Side-chain swaps in an antibody against a CopY family regulator

An arginine on a loop of the target, a CopY family transcriptional regulator, was touched by both chains of the antibody Fv whose variants are compared here. Every structure and outcome came from computational prediction, and no binding was measured.

Target sequence: MASMADTQLNRALNHLGPLEGRIMRVVWEHRVEEPFSVRSVLARMPDLAYTTVMTTLARLADKGILTFTAATGRQPYRYRAAMTAGQFLIWSSRRDAQRMVERYGDLALAAFADRLDHLTAEQRERLQKLIDS

Starting design: VH: QVQLVQSGAEVKKPGASVKVSCKASGYTFTVYDMEWVRQAPRQGLEWMGEILPRNGNTRLNQKFKDRVTMTRDTSTSTVYMELSSLRSEDTAVYYCARDSPEKGFDYWGQGTLVTVSS VL: DIVMTQTPLSLSVTPGQPASISCRSSQSLVSDEGENLLYWYLHKPGQPPQLLIYEASNRDSGVPDRFSGSGSGTDFTLKISRVEAEDVGVYYCMQGVETPATFGGGTKVEIK

The two are predicted to dock like this:
Amino acid sequence: MASMADTQLNRALNHLGPLEGRIMRVVWEHRVEEPFSVRSVLARMPDLAYTTVMTTLARLADKGILTFTAATGRQPYRYRAAMTAGQFLIWSSRRDAQRMVERYGDLALAAFADRLDHLTAEQRERLQKLIDS
Amino acid sequence: QVQLVQSGAEVKKPGASVKVSCKASGYTFTVYDMEWVRQAPRQGLEWMGEILPRNGNTRLNQKFKDRVTMTRDTSTSTVYMELSSLRSEDTAVYYCARDSPEKGFDYWGQGTLVTVSS
Amino acid sequence: DIVMTQTPLSLSVTPGQPASISCRSSQSLVSDEGENLLYWYLHKPGQPPQLLIYEASNRDSGVPDRFSGSGSGTDFTLKISRVEAEDVGVYYCMQGVETPATFGGGTKVEIK
């Protein structure tokens, strides 16, 4: 069976675009040393263009998934993961639930309540573990 | 495809201010620093400062720090450079340039002539 | 501030002949990642500066292969293997290793 960490990683990556997911897998699996640069990612993904990686890292930073510091002069930006894959998954799940409520109002709340009434034993146990953590 | 289009030439009196605009297109505006460089008549290129459009943070050449303000408008993909307390030696062509971390200043605006006469 | 010194100040070249421009910096231009943050620009009259060479030796897209850059640390050279009429203008080196970015004084290239 996949571990909780492996399942969280794979689910977190599914919330990202294909290229964002490729990069964040490498980052969250610690295959690049933090702080990392565009060149650090290119070393792992030589099929990509510099500008493609640069734009994607900037987009991940805009989403709050990465943080960065600028060095003195024109030295490259140095990036770090702002959160773990698990933290990102929790944050994304809350955001998506919020968006559903904003879009559908009480109908979304009713759908969530209905779903809670129909949990399997396995699902209920997992939900309880998330609540207790 | 990348294009930087600057506002038109300006004539100013000493002590006034000038605000030059630079409208960017053809790339993701928020990920590249924008640089400002000027050239006075018969002189070389002089870096004035830079702005990161994502958050508005600037780094300014100390020579101009008290007189220059750089701002941006992400909704129009435009950066602005305002130089105050103008002097005759501020007569120059002012360029915006995009800073690529890979390539340096890779695309430049057409330049804006600012003339300070008295 | 890093001082950038270009030589010569001007160069008059017969068409088809080579040209060589030197740029020397007062401090090392080597970045934290080991790259030489040295850039060459061509400034033609009536046009904005145009990037030719980045990180000392890489030609920008669309720059003819008659242009080449070399050097490291504090000593850099731009070479034009066969000067053409369209190469006329003022050439500038620039350092990007620290703020403020600084330019060399320029080298004017003319055709005889």

HC and LC mark the antibody's heavy and light chains, and untagged residues belong to the target. Numbering runs sequentially along each chain and follows no antibody scheme.

At the start, that arginine, Arg74, formed a salt bridge with HC Asp99 and hydrogen bonds with LC Tyr39 and the backbone of LC Gly96. LC Glu33, LC Glu35 and LC Glu55 gathered around Arg39, while the third heavy-chain binding loop, CDR-H3, rested against the helical residues Tyr50 and Met54. Each step was made on, and compared with, the incumbent, the best design up to that point.

Once HC Arg59Tyr was introduced, the predicted interaction stayed about the same. The CDR-H2 arginine had hydrogen bonded to the backbone of Ala71 and Gly73. Tyrosine leaned on Thr72 instead, and LC Thr99 picked up a bond to Gly73, perhaps offsetting the loss. The swap was not kept.

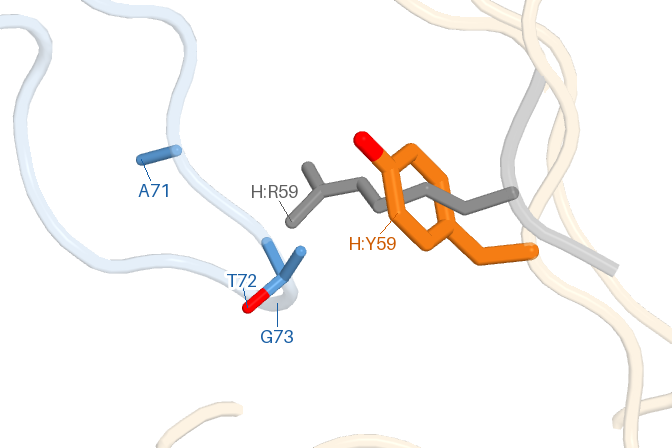
HC Arg59Tyr, with the old side chain in gray, the new one in orange, and target residues Ala71, Thr72 and Gly73 in blue. In every panel, a dashed line is a polar contact in that particular model; the text counts only contacts that most of the models share.

HC Gly104Tyr seemed to leave predicted affinity lower. This CDR-H3 glycine had only grazed Arg74, and the tyrosine could not be placed reliably. There may have been too little room for a ring, though no contacts were available to confirm it. The incumbent stood.

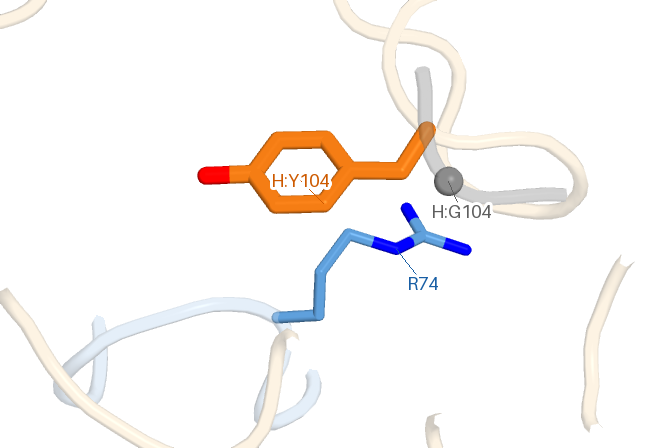
HC Gly104Tyr near the target's Arg74.

Checked in silico, HC Pro101Gly/HC Glu102Gln looked like a wash. In CDR-H3, proline's packing against Tyr50 and Met54 gave way to a hydrogen bond from the glycine backbone to Arg74. Glutamine lay against Tyr50 as glutamate had, suggesting that this contact did not need a charge. Neither swap was retained.

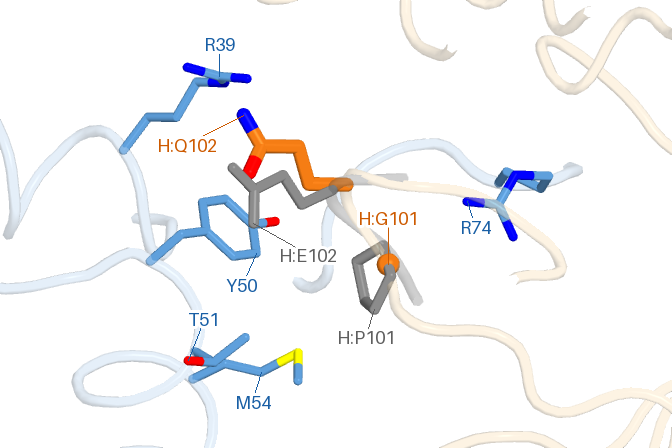
HC Pro101Gly/HC Glu102Gln with the target's Tyr50, Met54 and Arg74.

LC Thr99Asp made predicted binding stronger. The CDR-L3 threonine had scarcely reached Gly73. Aspartate hydrogen bonded to the Gly73 backbone, used its own backbone to bond with Thr72, and formed a salt bridge with Arg74. A short acidic side chain plausibly suited a loop offering both backbone amides and a positive charge. The backbone of LC Val97 also gained a bond to Gln75, and this design became the incumbent.

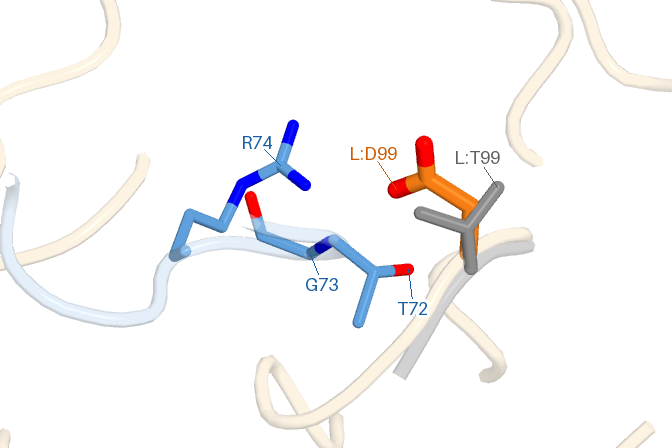
LC Thr99Asp beside the target's Thr72, Gly73 and Arg74.

With LC Ser31Asp in place, the modelled interaction persisted much as before. Aspartate in CDR-L1 settled against Gln75, which serine had only brushed. LC Glu33 gained a salt bridge to Arg78, but LC Asp32 lost its backbone bond to Gln75, in what looked like an even trade. The swap was set aside.

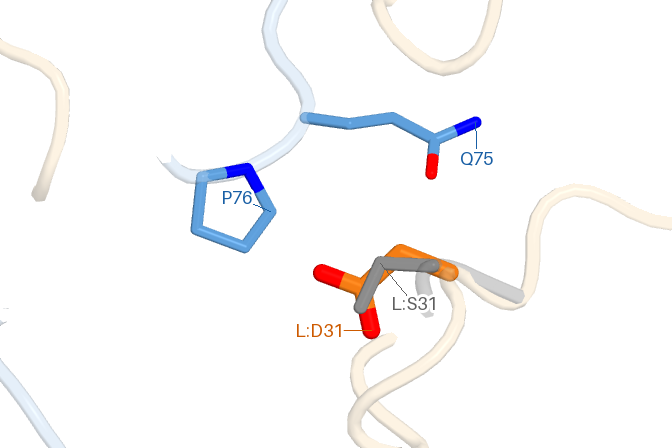
LC Ser31Asp beside the target's Gln75 and Pro76.

LC Ser31Tyr/LC Glu35Gln appeared to leave computed affinity about where it was. Tyrosine lay against Gln75 and Pro76 and made a backbone hydrogen bond to Arg78. Further along CDR-L1, glutamine gave up glutamate's salt bridge to Arg39 and found no lasting partner. A gain may have cancelled a loss, but the pair could not show that. The incumbent remained.

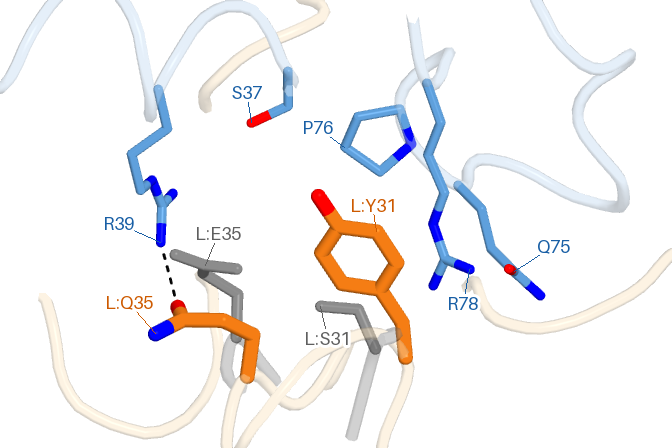
LC Ser31Tyr/LC Glu35Gln with the target's Arg39, Gln75, Pro76 and Arg78.

Assessed by computation, HC Glu102Tyr/LC Asp32Ser looked like an upgrade. Where glutamate had touched only Tyr50, tyrosine reached Arg39 too, and aromatic rings generally sit well against both kinds of side chain. Serine preserved the backbone bond to Gln75 while dropping aspartate's salt bridge to Arg78. Neither swap could take sole credit, and both were carried into the new incumbent.

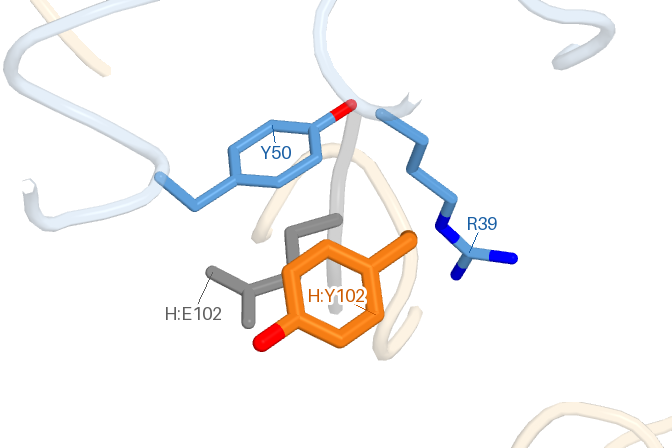
HC Glu102Tyr with the target's Arg39 and Tyr50.

LC Gly96Glu made predicted binding far weaker. This CDR-L3 glycine had held Arg74 through a hydrogen bond between their backbones, and the glutamate had no dependable placement. An acid beside an arginine can look attractive, but a likely reading is that the position lacked space for a long side chain or needed glycine's backbone freedom. The swap was dropped.

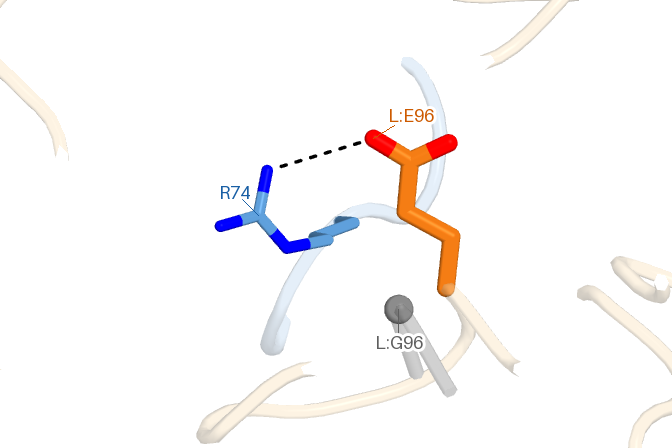
LC Gly96Glu near the target's Arg74.

After LC Glu98Asp went in, the computed interaction was essentially unaltered. The shorter acid in CDR-L3 hydrogen bonded to Thr72, whereas glutamate had only skimmed Thr72 and Gly73. A new polar bond often just replaces one with water, which might explain the lack of benefit. The incumbent stayed.

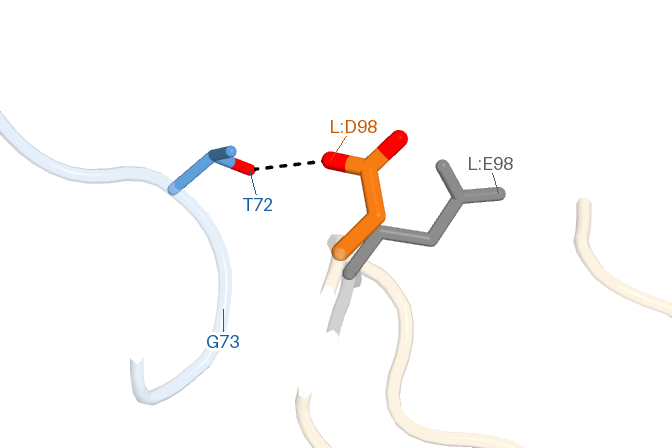
LC Glu98Asp beside the target's Thr72 and Gly73.

LC Glu55Asp/LC Gly96Ala seemed to leave expected affinity lower. In CDR-L2, aspartate, one carbon shorter than glutamate, lost the salt bridge to Arg39. Alanine kept the backbone bond to Arg74 and added packing against it. The missing bridge was the more visible suspect, although a cost from replacing glycine could not be excluded. Both swaps were discarded.

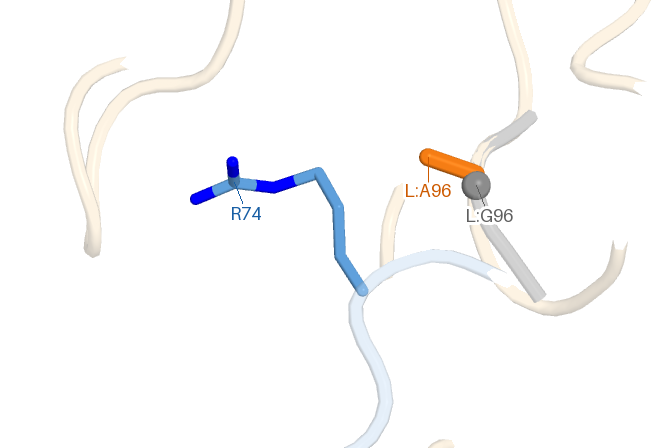
LC Gly96Ala beside the target's Arg74.

In silico, HC Tyr102Gln/LC Val97His came out about even. Glutamine held on to Tyr50 but lost tyrosine's contact with Arg39. Histidine in CDR-L3 retained valine's backbone bond to Gln75 and replaced its packing there with a side-chain hydrogen bond. One swap may have compensated for the other, and neither was adopted.

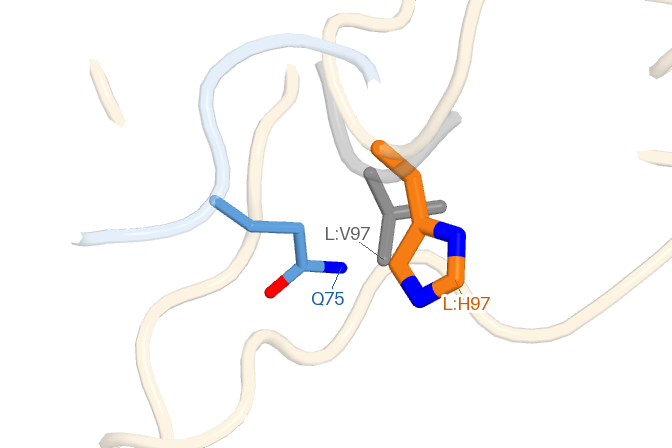
LC Val97His beside the target's Gln75.

LC Asp99Thr made modelled binding far weaker. The contacts at this step did not explain the drop: aspartate only grazed Gly73 in this incumbent's structure, while the restored threonine hydrogen bonded to its backbone. Even so, the exchange had now been tried alone in both directions, and each time the prediction preferred aspartate, which stayed.

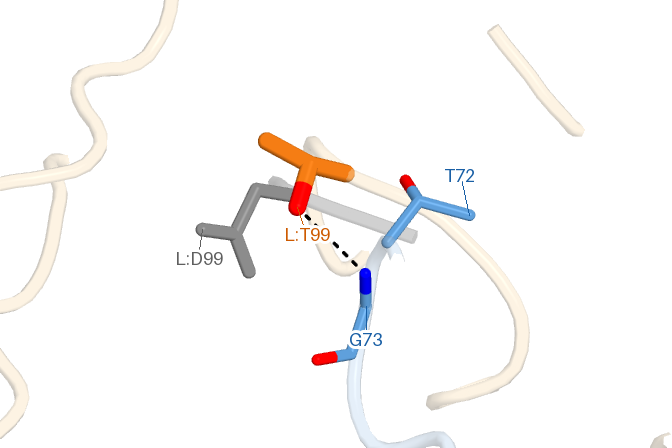
LC Asp99Thr beside the target's Thr72 and Gly73.

Once HC Tyr102Leu was introduced, the predicted interaction weakened. Leucine touched Tyr50 but not Arg39, and neighbouring HC Pro101 lost its own contact with Tyr50. Hydrophobicity alone apparently could not replace the ring. Glutamine had also lost Arg39 without a net penalty, though alongside a second swap, so that contact may be only part of the reason. Tyrosine was retained.

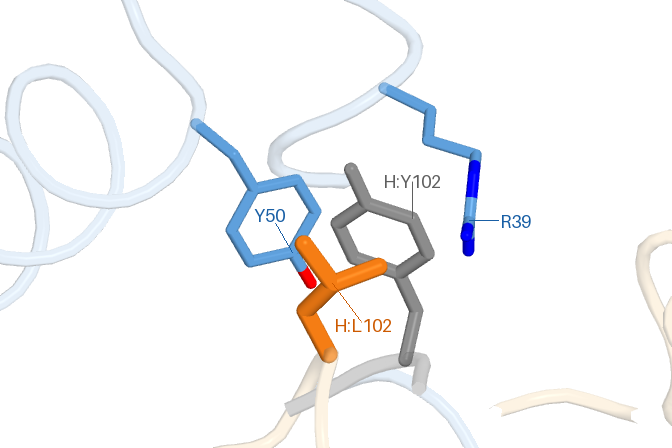
HC Tyr102Leu with the target's Arg39 and Tyr50.

LC Val97Tyr appeared to leave predicted affinity roughly unchanged. Both residues lay against Gln75 and bonded to it through their backbones. Histidine had kept that bond too, suggesting that the main chain mattered more here than the side chain. The incumbent kept its valine.

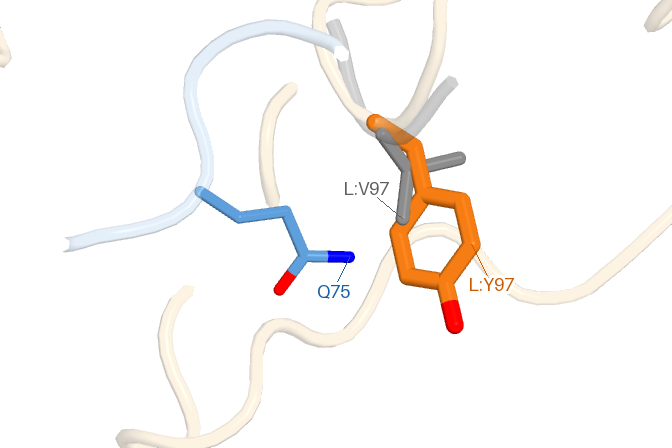
LC Val97Tyr beside the target's Gln75.

Checked computationally, HC Pro101Arg looked like an improvement. Proline had rested on Tyr50 and Met54. Arginine reached to the target loop instead, hydrogen bonding to the backbones of Ala71, Gly73 and Gln75 and lying against Arg74, Gln75 and Tyr77. This brought two positive charges close together, but the bonds, perhaps helped by the antibody's acids around Arg74, presumably outweighed the repulsion. This design became the incumbent.

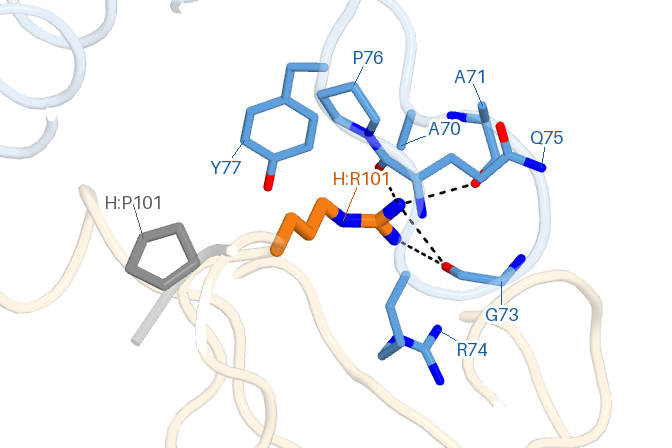
HC Pro101Arg with the target's Ala71, Gly73, Arg74, Gln75 and Tyr77.

LC Glu35His/LC Glu55Asp made computed binding weaker. Histidine stayed against Arg39, as glutamate had, and added a hydrogen bond, while aspartate again lost the salt bridge to that residue. Both steps containing LC Glu55Asp had fared worse, pointing to a need for glutamate's reach, although that swap was never tried alone. The incumbent stood.

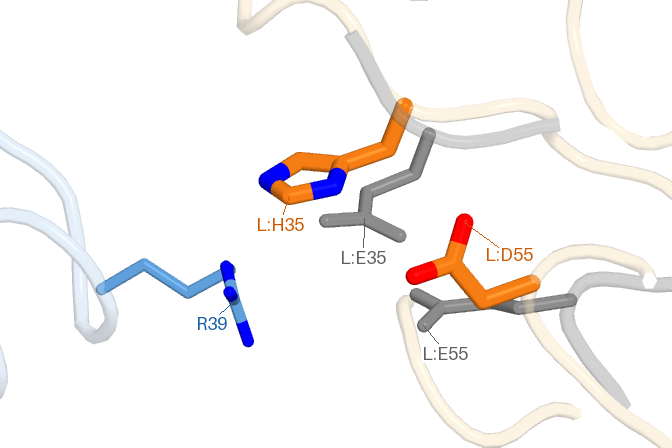
LC Glu35His/LC Glu55Asp with the target's Arg39.

The best design overall carried HC Pro101Arg/HC Glu102Tyr/LC Asp32Ser/LC Thr99Asp. It was predicted to bind far better than the start, with moderate confidence in the modelled interface.

Final design: VH: QVQLVQSGAEVKKPGASVKVSCKASGYTFTVYDMEWVRQAPRQGLEWMGEILPRNGNTRLNQKFKDRVTMTRDTSTSTVYMELSSLRSEDTAVYYCARDSRYKGFDYWGQGTLVTVSS VL: DIVMTQTPLSLSVTPGQPASISCRSSQSLVSSEGENLLYWYLHKPGQPPQLLIYEASNRDSGVPDRFSGSGSGTDFTLKISRVEAEDVGVYYCMQGVEDPATFGGGTKVEIK

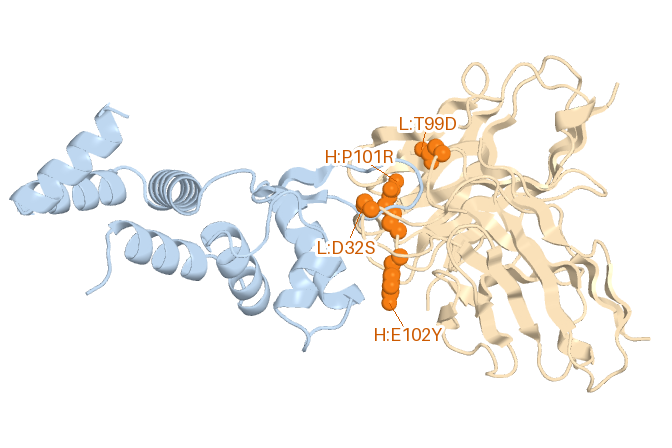
The whole final complex, with the target in pale blue, the antibody in pale orange, and side chains that differ from the start as orange spheres.

Taken together, the predictions favored a binder that engaged both the backbone and the charge of the target loop from Ala70 to Tyr77. The clearest single-swap evidence supported aspartate at LC 99 and arginine at HC 101, each bonding to that backbone in the final model. Arg74 formed salt bridges with HC Glu35, HC Glu50, HC Asp99 and LC Asp99, while LC Gly96 held its main chain.

Around Arg39, the predictions favored tyrosine at HC 102, spanning to Tyr50, and, less certainly, the longer acid at LC 55. LC Glu33 with Arg39, HC Asp33 with Tyr77 and HC Arg54 with Asp62 also contributed contacts, but were never varied. HC 59, LC 31, LC 97 and LC 98 tolerated the alternatives tried without evident gain. The changes to avoid, by these predictions, were large side chains in place of the glycines at LC 96 and HC 104, threonine at LC 99, leucine at HC 102 and, probably, a shortened acid at LC 55.